# Substitutions in an antibody Fv against a firefly DUF4806 protein

The target was the DUF4806 domain-containing protein of *Photinus pyralis*, possibly a single domain of it.

Target sequence (residues cited without a prefix): MITIADLLLRLTRKQELLQLVVTDIKESLIKMETVLLRNHQVDVETGDAESISLKFNLPIDGVEKLKEFEAYFIENEKAFKKAVHEVSQLGGKHLYDFIYRAGRKLITNSFASKFSYLGKRQKESFKILKMNNLLIESAMHLHKQATVKDVEVEISKWLKRAAERAKNEKE

Starting Fv (heavy chain H: and light chain L:, each numbered sequentially): VH: QVQLVQSGAEVKKPGASVKVSCETSGYTFTTSSISWVRQAPGHGLEWMGWISPYDGDTNYAQKLQGRVTMTTDTSTSTAYMELRSLRSDDTAVYYCARGSEYTNALGYWGQGTLVTVSS VL: DIQMTQSPSSVSASVGDRVTITCRASQGIKDQLAWFQHKPGKAPKLLIYAASHLESGVPSRFSGSGSGTDFTLTISSLQPEDFATYYCQQNNDDTSTFGQGTRLEIK

The two are predicted to dock like this:
């Protein structure tokens, strides 16, 4: 037989579970509201600002676009910090995953193949670019334990394979 | 401002050597290769080779292989081109050059160094 | 080695004329071609890189086109200061070759 005491205990347990679920929902809603308000506030504060993807018509496929990109971020440290945040949101479980995602977003494989990290042979140096600084800072923002050297190694590897990736895209 | 300033004109006898300097300023020396180009009187431009100041790697035009040596001094941001066993047909204006920003197309040039080889 | 052949060897034209100079590579070089203007007593001046891209500070009357083996430099409206010799240059990662040059004379 079920007693009134047993029913009350069951009801109390169900109420506790319901309160946990409601708390989880509330926390999720607050998180979503915070993200939406943050995104709205950024748009209002910058007025005419747009994501780096739209502003530069990413990915960069040539020298003229790269010059514009580099000049802009040399002159605009505040915009650079916002770009670090934007690029870090591309995510990636591992450092190499992030570099692959961010690299493809920022620069075409064909144009990237004109660079080596240190500018060896007749290739251009990638290390001196604001685009490189953006990759490094975004990577370290996402992967807190990564060092600058860890990121540089992954960028160098990614650049070395750029010509192969460009060939594979055509196929 | 990127500048390449070359050493002065030289007069040499056949069989001698010449070493032309190219002092660079206005950029980080190790980030771009330096190319050397010459023009003999009445002739077109001739590529001689390049040197990477980062690691000292070089590549020379095949016809000059064995007679030319390109070096750098990173402490003075200076590139050097030495041409040995000079002949009268080595009389030319010698240029150093580097690529424009973000490209290996030669956008920056030295003023040129006339080397005259006569007996 | 890759050979670069320019045509014509020389051209005479009047101010305001459209001038076309061609360059042919002995094998495919993709877009790895530059155009230079060279005046006596001065260093060569880069006009066009990557076959078709105008170097900063070069007047827009200069344009380049082509890929693979056949390339063209065009001056849309010739000016008196355009009297010079013009060179094409291939420049891959390893080596470089200049064309023999095209002398442009103003009538």
């Amino acid at each position: 037989m079920i007693t009134i005491a047993d029913l009350l205990l069951r009801l109390t347990r169900k109420q506790e579970l319901l309160q946990l679920v409601v708390t989880d929902i509330k926390e999720s809603l607050i998180k979503m509201e915070t993200v939406l308000l943050r995104n709205h506030q950024v748009d209002v504060e910058t007025g005419d600002a747009e994501s780096i993807s739209l502003k530069f018509n990413l990915p960069i496929d040539g020298v003229e676009k790269l010059k514009e990109f580099e000049a802009y971020f040399i002159e605009n440290e505040k915009a650079f910090k916002k770009a670090v945040h934007e690029v870090s949101q591309l995510g990636g479980k591992h450092l190499y995953d992030f570099i692959y995602r961010a690299g493809r977003k920022l620069i075409t494989n064909s144009f990237a193949s004109k660079f080596s990290y240190l500018g060896k042979r007749q290739k251009e140096s990638f290390k001196i670019l604001k685009m490189n600084n953006l990759l490094i800072e975004s990577a370290m923002h996402l992967h807190k334990q990564a060092t600058v050297k860890d990121v540089e190694v992954e960028i160098s590897k990614w650049l070395k394979r750029a010509a192969e990736r460009a060939k594979n895209e055509k196929e | 401002q990127v500048q390449l300033v070359q050493s002065g004109a030289e007069v040499k006898k056949p069989g001698a050597s010449v070493k032309v300097s190219c002092e660079t300023s206005g950029y980080t020396f190790t980030t771009s290769s330096i190319s050397w180009v010459r023009q003999a009187p009445g002739h077109g431009l001739e590529w001689m080779g390049w040197i990477s100041p980062y690691d000292g790697d070089t590549n020379y035009a095949q016809k000059l292989q064995g007679r030319v040596t390109m070096t750098t001094d990173t402490s003075t941001s200076t590139a050097y081109m030495e041409l040995r066993s000079l002949r009268s047909d080595d009389t030319a204006v010698y240029y150093c050059a580097r690529g424009s920003e973000y490209t290996n197309a030669l956008g920056y040039w030295g003023q040129g160094t006339l080397v005259t080889v006569s007996s | 080695d890759i050979q670069m052949t320019q045509s014509p060897s020389s051209v005479s034209a009047s101010v305001g004329d459209r001038v076309t100079i061609t360059c042919r590579a002995s094998q495919g070089i993709k877009d790895q071609l530059a155009w230079f203007q060279h005046k006596p007593g001065k260093a060569p001046k880069l006009l066009i890189y990557a076959a078709s891209h105008l170097e900063s500070g070069v007047p827009s009357r200069f344009s380049g086109s082509g890929s693979g083996t056949d390339f063209t430099l065009t001056i849309s409206s010739l000016q008196p200061e355009d009297f010079a010799t013009y060179y094409c240059q291939q420049n891959n990662d390893d080596t470089s070759t200049f064309g023999q040059g095209t002398r442009l004379e103003i009538k």

All structures and binding changes were computed, reflecting how a predictive model rated each variant's interface, and none was measured.

1. The first variant carried L:p.Asn92Asp in CDR-L3, where the asparagine's backbone hydrogen-bonded to Gln122. Predicted affinity was essentially unchanged, and the starting design remained the running best. The model could not place the variant reliably, but a main-chain contact may depend little on its side chain.

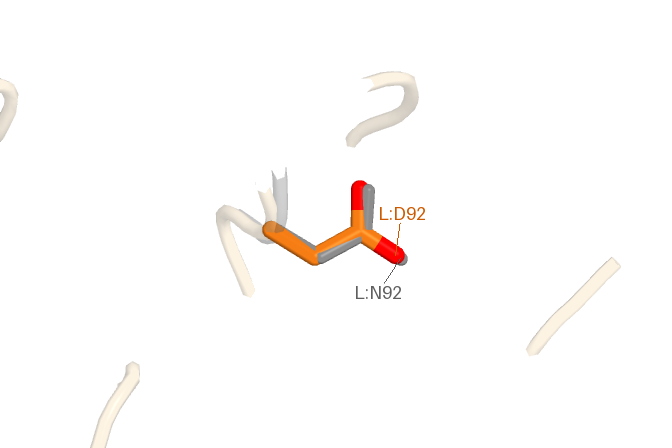
L:p.Asn92Asp overlaid on the earlier pose, with no target residue near enough to draw; close-ups show old side chains in gray, new ones in orange and target residues in blue. In every panel, a dashed line is a polar contact in that particular model; only those that persist from model to model count as bonds in the text.

2. L:p.Asp93Ser shortened the neighboring residue, which had rested against Lys123. The calculation disfavored it and gave no dependable geometry. An acidic side chain probably suits this basic target loop better than a neutral one.

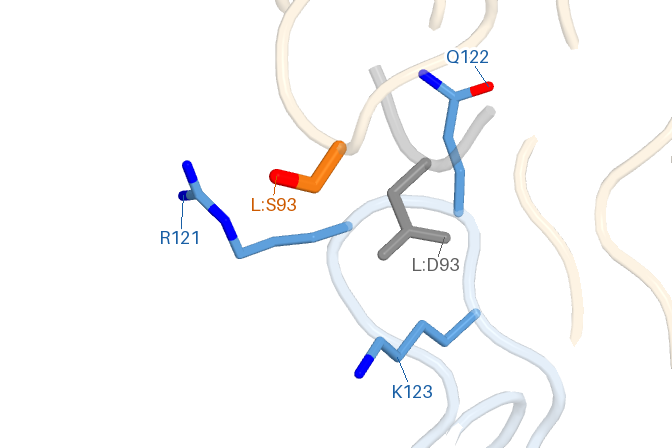
L:p.Asp93Ser with Arg121, Gln122 and Lys123.

3. In CDR-H2, H:p.Tyr54Asp replaced a ring lying against Leu118 and Lys120. The modelled interface deteriorated. The binding mode was uncertain, but a short carboxylate would cover the leucine poorly, whatever its attraction to the lysine.

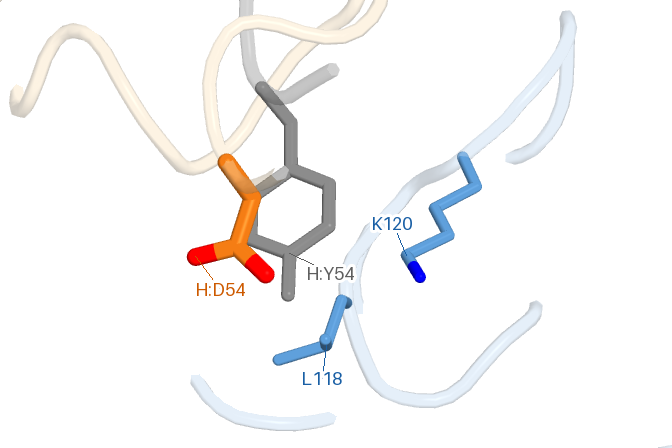
H:p.Tyr54Asp with Leu118 and Lys120.

4. H:p.Tyr54His/H:p.Tyr102Phe changed the same tyrosine and another in CDR-H3, which contacted Val63, Leu66, Lys67, Glu70 and Leu129. Predicted affinity was higher, and this variant became the running best. H:His54 stayed against Leu118, while H:Phe102 exchanged the Glu70 contact for one with Phe115, and H:Thr103 reached Val63. Removing the hydroxyl may have let the ring settle into a largely hydrophobic patch, although neither substitution was tested alone.

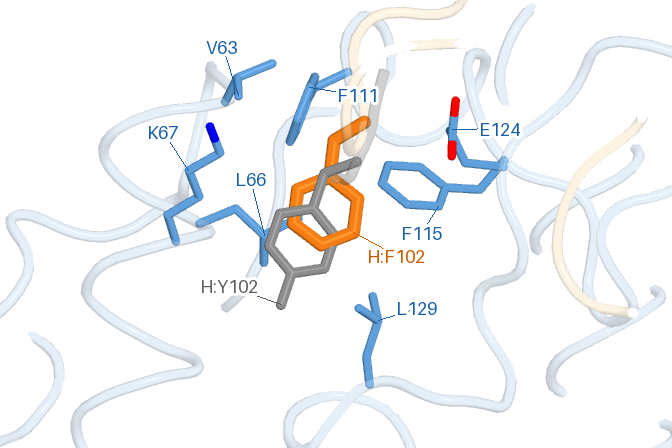
H:p.Tyr102Phe with Val63, Leu66, Lys67, Phe111, Phe115, Glu124 and Leu129.

5. H:p.Gly99Asn added a side chain at a CDR-H3 position with no consistent target contact. The modelled interface improved greatly, and the substitution was carried forward. H:Asn99 hydrogen-bonded to Glu124 and to the backbone of Gln122. A compact amide, able both to donate and to accept hydrogen bonds, apparently satisfied polar groups that glycine could not reach.

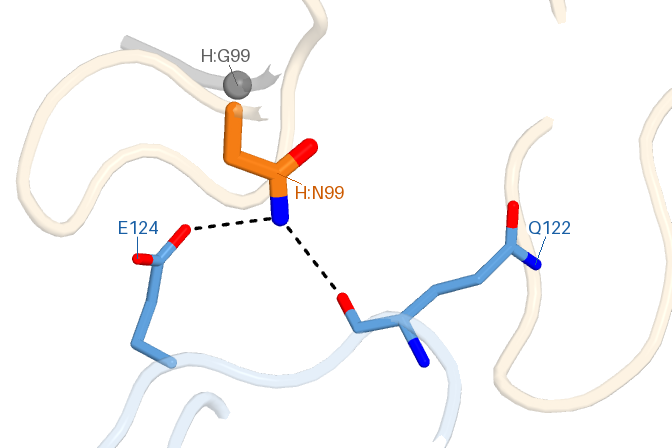
H:p.Gly99Asn with Gln122 and Glu124.

6. L:p.Asn91Gln lengthened a CDR-L3 residue that had hydrogen-bonded to Gln122. The calculation favored this variant, making it the running best. The glutamine packed against Gln122 instead, and new hydrogen bonds joined H:Asn104 to Glu124 and the backbone of L:Asp93 to that of Gln122. The extra methylene may have seated the target loop better between the two chains.

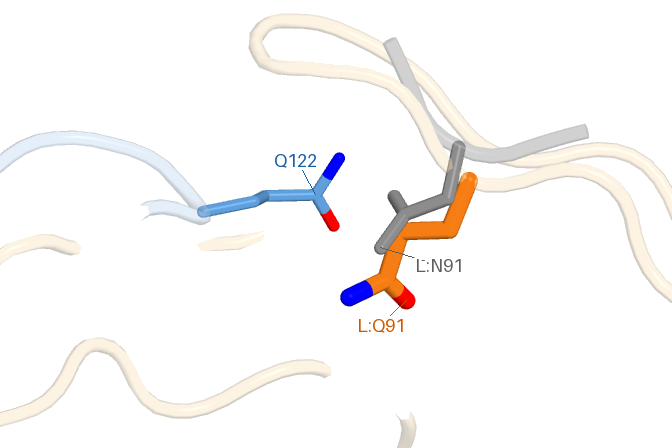
L:p.Asn91Gln with Gln122.

7. H:p.Phe102Thr removed the ring nestled among Val63, Leu66, Lys67, Phe115 and Leu129. Predicted affinity was much lower. Threonine kept the position's backbone hydrogen bond to Glu124 but packed only against Leu66, and the bonds from H:Ser52 to Arg121 and H:Thr103 to Glu124 disappeared. It was probably too small for a patch that either aromatic residue had spanned.

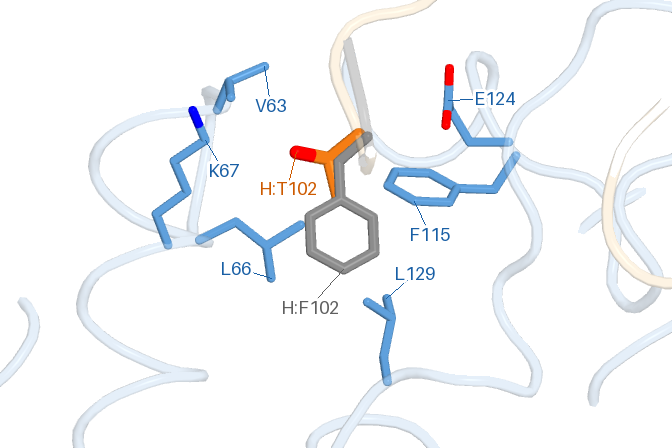
H:p.Phe102Thr, with the earlier binder overlaid on the new pose, beside Val63, Leu66, Lys67, Phe115, Glu124 and Leu129.

8. H:p.Asn104Pro/L:p.Asp94Ser altered both CDR3 loops. The asparagine had hydrogen-bonded to Glu124 and the backbones of Lys114 and Gln122, and the aspartate had formed a salt bridge with Arg121. The pair was predicted to destabilize the complex severely. Proline merely touched Lys114, serine hydrogen-bonded to Arg121, and H:Phe102 left Phe115, although H:Asp57 gained a salt bridge to Arg121. Proline's inability to donate hydrogen bonds is a plausible cause, but the lost charge may also have contributed.

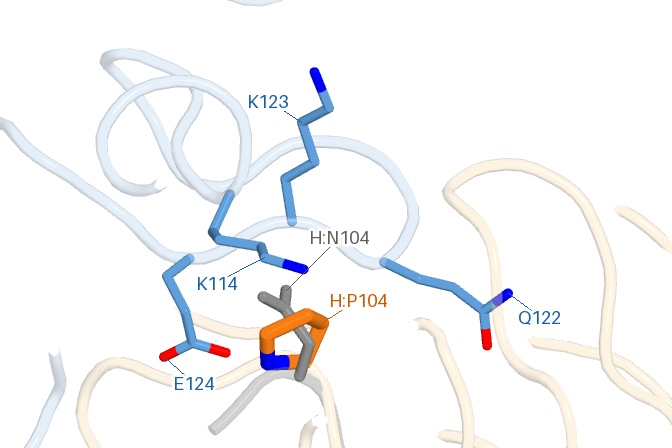
H:p.Asn104Pro with Lys114, Gln122, Lys123 and Glu124.

9. With H:p.His54Lys, a flexible cation replaced a ring that by then contacted both Leu118 and Lys120. By the model, the variant was far less likely to bind. Lysine retained only the Leu118 contact, and H:Ser52 lost its bond to Arg121, though H:Asp55 paired with Lys120. As with aspartate earlier, a charged side chain seemed a poor replacement for a ring, and repulsion from Lys120 may have added to the cost.

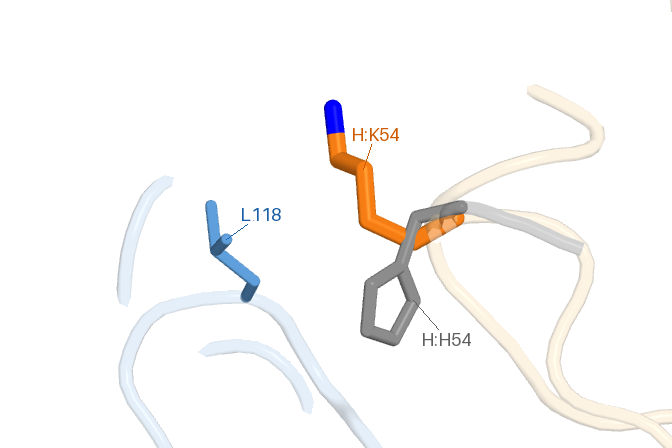
H:p.His54Lys beside Leu118, with the earlier binder overlaid on the new pose.

10. H:p.Asp55Asn/L:p.Tyr49Trp neutralized a CDR-H2 residue that grazed Lys120 and enlarged a framework residue resting on Val63. The modelled interface deteriorated sharply. No trustworthy structure emerged, so weaker attraction to the lysine could not be distinguished from crowding by the indole.

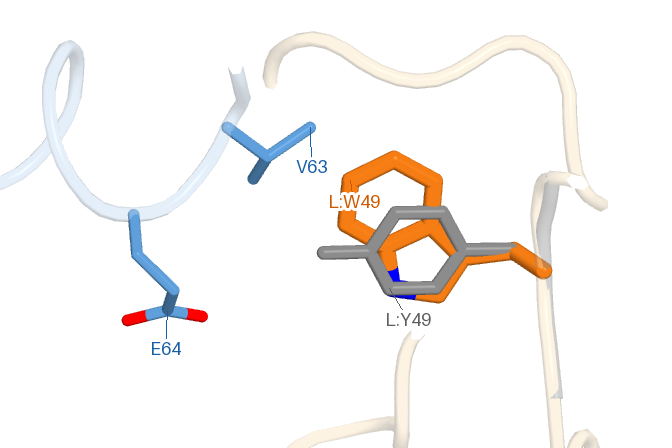
L:p.Tyr49Trp overlaid on the earlier pose, with Val63 and Glu64.

11. H:p.Asn104Lys changed, on its own, the asparagine linking Lys114, Gln122 and Glu124. It was strongly disfavored by the calculation. The lysine only brushed Gln122, H:Asn99 lost its hold on Glu124, and H:Ser52 lost its bond to Arg121. Although lysine might in principle pair with Glu124, the site appeared to need a short amide's hydrogen-bonding geometry, which neither lysine nor proline supplied.

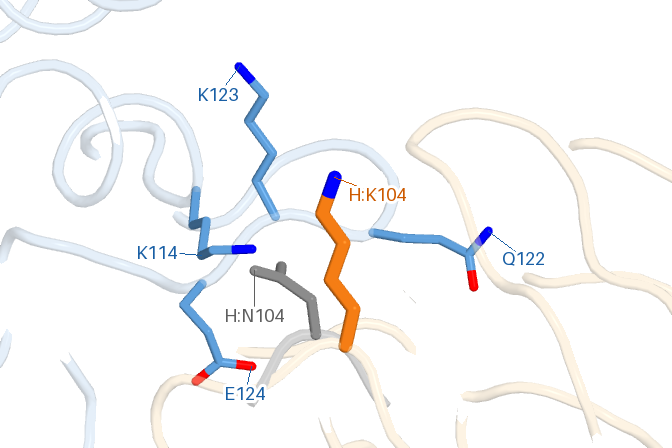
H:p.Asn104Lys with Lys114, Gln122, Lys123 and Glu124.

12. H:p.Asn99Arg exchanged the amide bonded to Glu124 and the Gln122 backbone for a long, basic side chain. Predicted affinity fell steeply, and the complex could not be modelled with confidence. If glycine left this space unfilled, arginine probably overfilled it, while also bringing positive charge toward a basic loop.

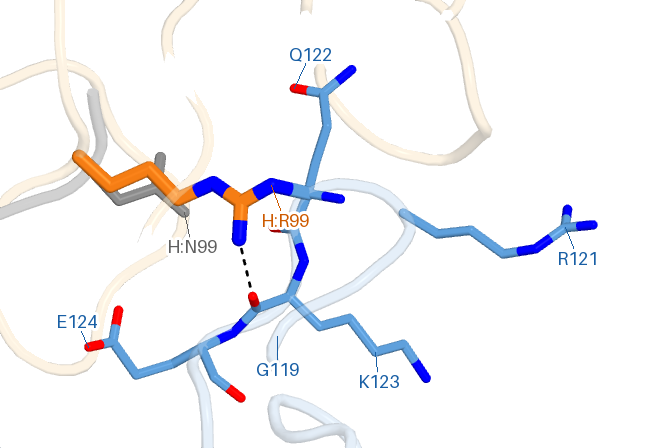
H:p.Asn99Arg with Gly119, Arg121, Gln122, Lys123 and Glu124.

13. H:p.His54Phe/L:p.Ser96Leu placed hydrophobic residues at the ring contacting Leu118 and Lys120 and at a CDR-L3 serine on the fringe of Gln122. The model rated binding much less likely and left the orientation unresolved. Position H:54 may prefer a ring bearing a polar group, as in tyrosine and histidine, but leucine could equally have crowded Gln122.

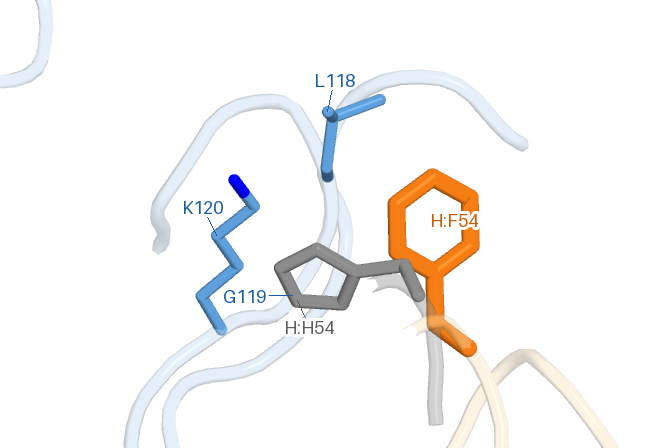
H:p.His54Phe with Leu118, Gly119 and Lys120.

14. H:p.Ser52Lys replaced a small CDR-H2 residue hydrogen-bonded to the backbone of Arg121. A large destabilization of the complex was predicted. There was no reliable structure to inspect, but a long cation would presumably fit badly so close to the main chain of a lysine- and arginine-rich loop.

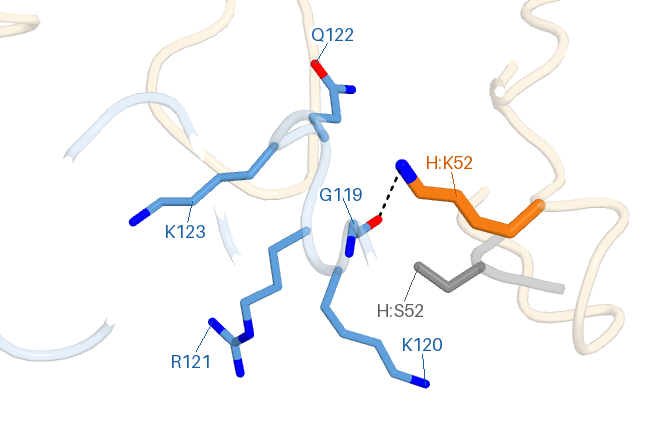
H:p.Ser52Lys with Gly119, Lys120, Arg121, Gln122 and Lys123.

15. H:p.Asp57Glu extended a CDR-H2 aspartate that had formed a salt bridge with Arg121 in the starting design but now scarcely reached it. Predicted affinity stayed about level, and the running best was retained. Glutamate restored the salt bridge and H:Asp55 gained one with Lys120, but H:Ser52 lost its bond to Arg121 and H:Asn99 no longer packed against Glu124. These gains and losses may have cancelled.

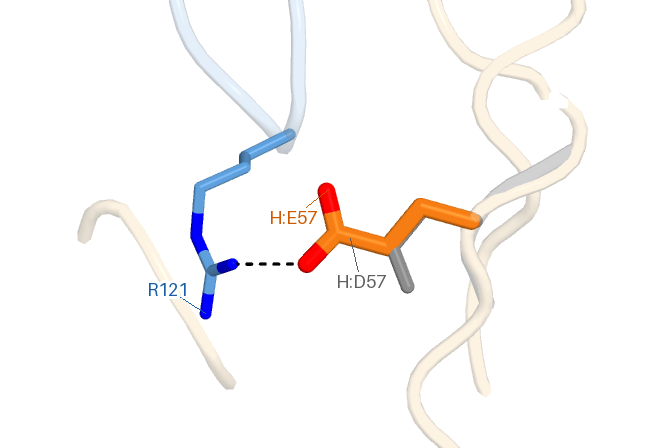
H:p.Asp57Glu with Arg121.

16. H:p.Glu101Gly/L:p.Asp93Leu removed two acidic residues. The CDR-H3 glutamate had only marginal contact with Val63, Lys67 and Glu124, whereas the aspartate now formed salt bridges with Arg121 and Lys123. The modelled interface deteriorated greatly, and no credible arrangement was found. Loss of the salt bridges would agree with the earlier serine result at L:93, though glycine might also have loosened CDR-H3.

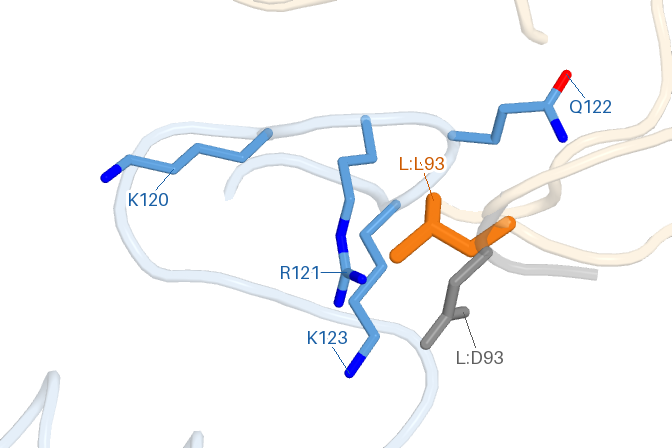
L:p.Asp93Leu overlaid on the earlier pose, with Lys120, Arg121, Gln122 and Lys123.

17. L:p.Asp31Gln/L:p.Thr95Gln replaced the CDR-L1 salt-bridge partner of Lys114 and a CDR-L3 threonine whose backbone hydrogen-bonded to Gln122. The calculation heavily disfavored the combination, whose placement remained uncertain. Glutamine cannot form the salt bridge, which may explain the decline, but a disturbance of CDR-L3 could not be excluded.

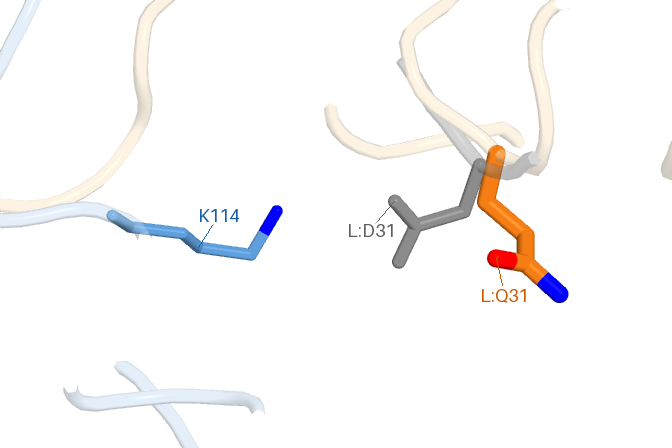
L:p.Asp31Gln overlaid on the earlier pose, with Lys114.

The best design overall was variant 6, carrying H:p.Tyr54His/H:p.Gly99Asn/H:p.Tyr102Phe/L:p.Asn91Gln. Its interface was modelled with confidence, and its predicted affinity was far higher than that of the starting design.

Final sequence: VH: QVQLVQSGAEVKKPGASVKVSCETSGYTFTTSSISWVRQAPGHGLEWMGWISPHDGDTNYAQKLQGRVTMTTDTSTSTAYMELRSLRSDDTAVYYCARNSEFTNALGYWGQGTLVTVSS VL: DIQMTQSPSSVSASVGDRVTITCRASQGIKDQLAWFQHKPGKAPKLLIYAASHLESGVPSRFSGSGSGTDFTLTISSLQPEDFATYYCQQQNDDTSTFGQGTRLEIK

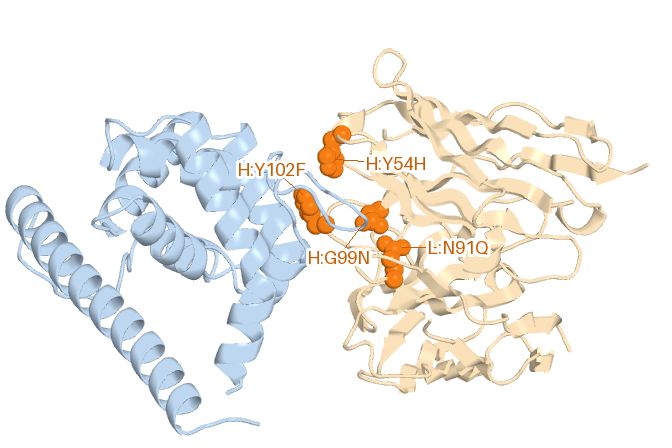
The final complex, with the target in pale blue, the binder in pale orange and the substituted side chains as orange spheres.

The predictions favored a binder that grips the target loop from Arg121 to Glu124 with compact polar side chains: asparagines at H:99 and H:104, serine at H:52, and glutamine at L:91 against Gln122. They also favored an aromatic residue at H:102 to cover Val63, Leu66, Phe115 and Leu129, and a ring, possibly a polar one, at H:54 over Leu118 and Lys120. Acidic residues suited the target's basic side chains, most clearly at L:93 beside Arg121 and Lys123. The evidence for L:Asp31 against Lys114 and L:Asp94 against Arg121 was weaker, because both were changed only in paired substitutions.

The calculations argued against shrinking H:102, removing the charge at L:93, or placing aspartate at H:54. Most consistently, they disfavored long, positively charged side chains at H:52, H:54, H:99 and H:104, even where Glu124 offered a potential partner.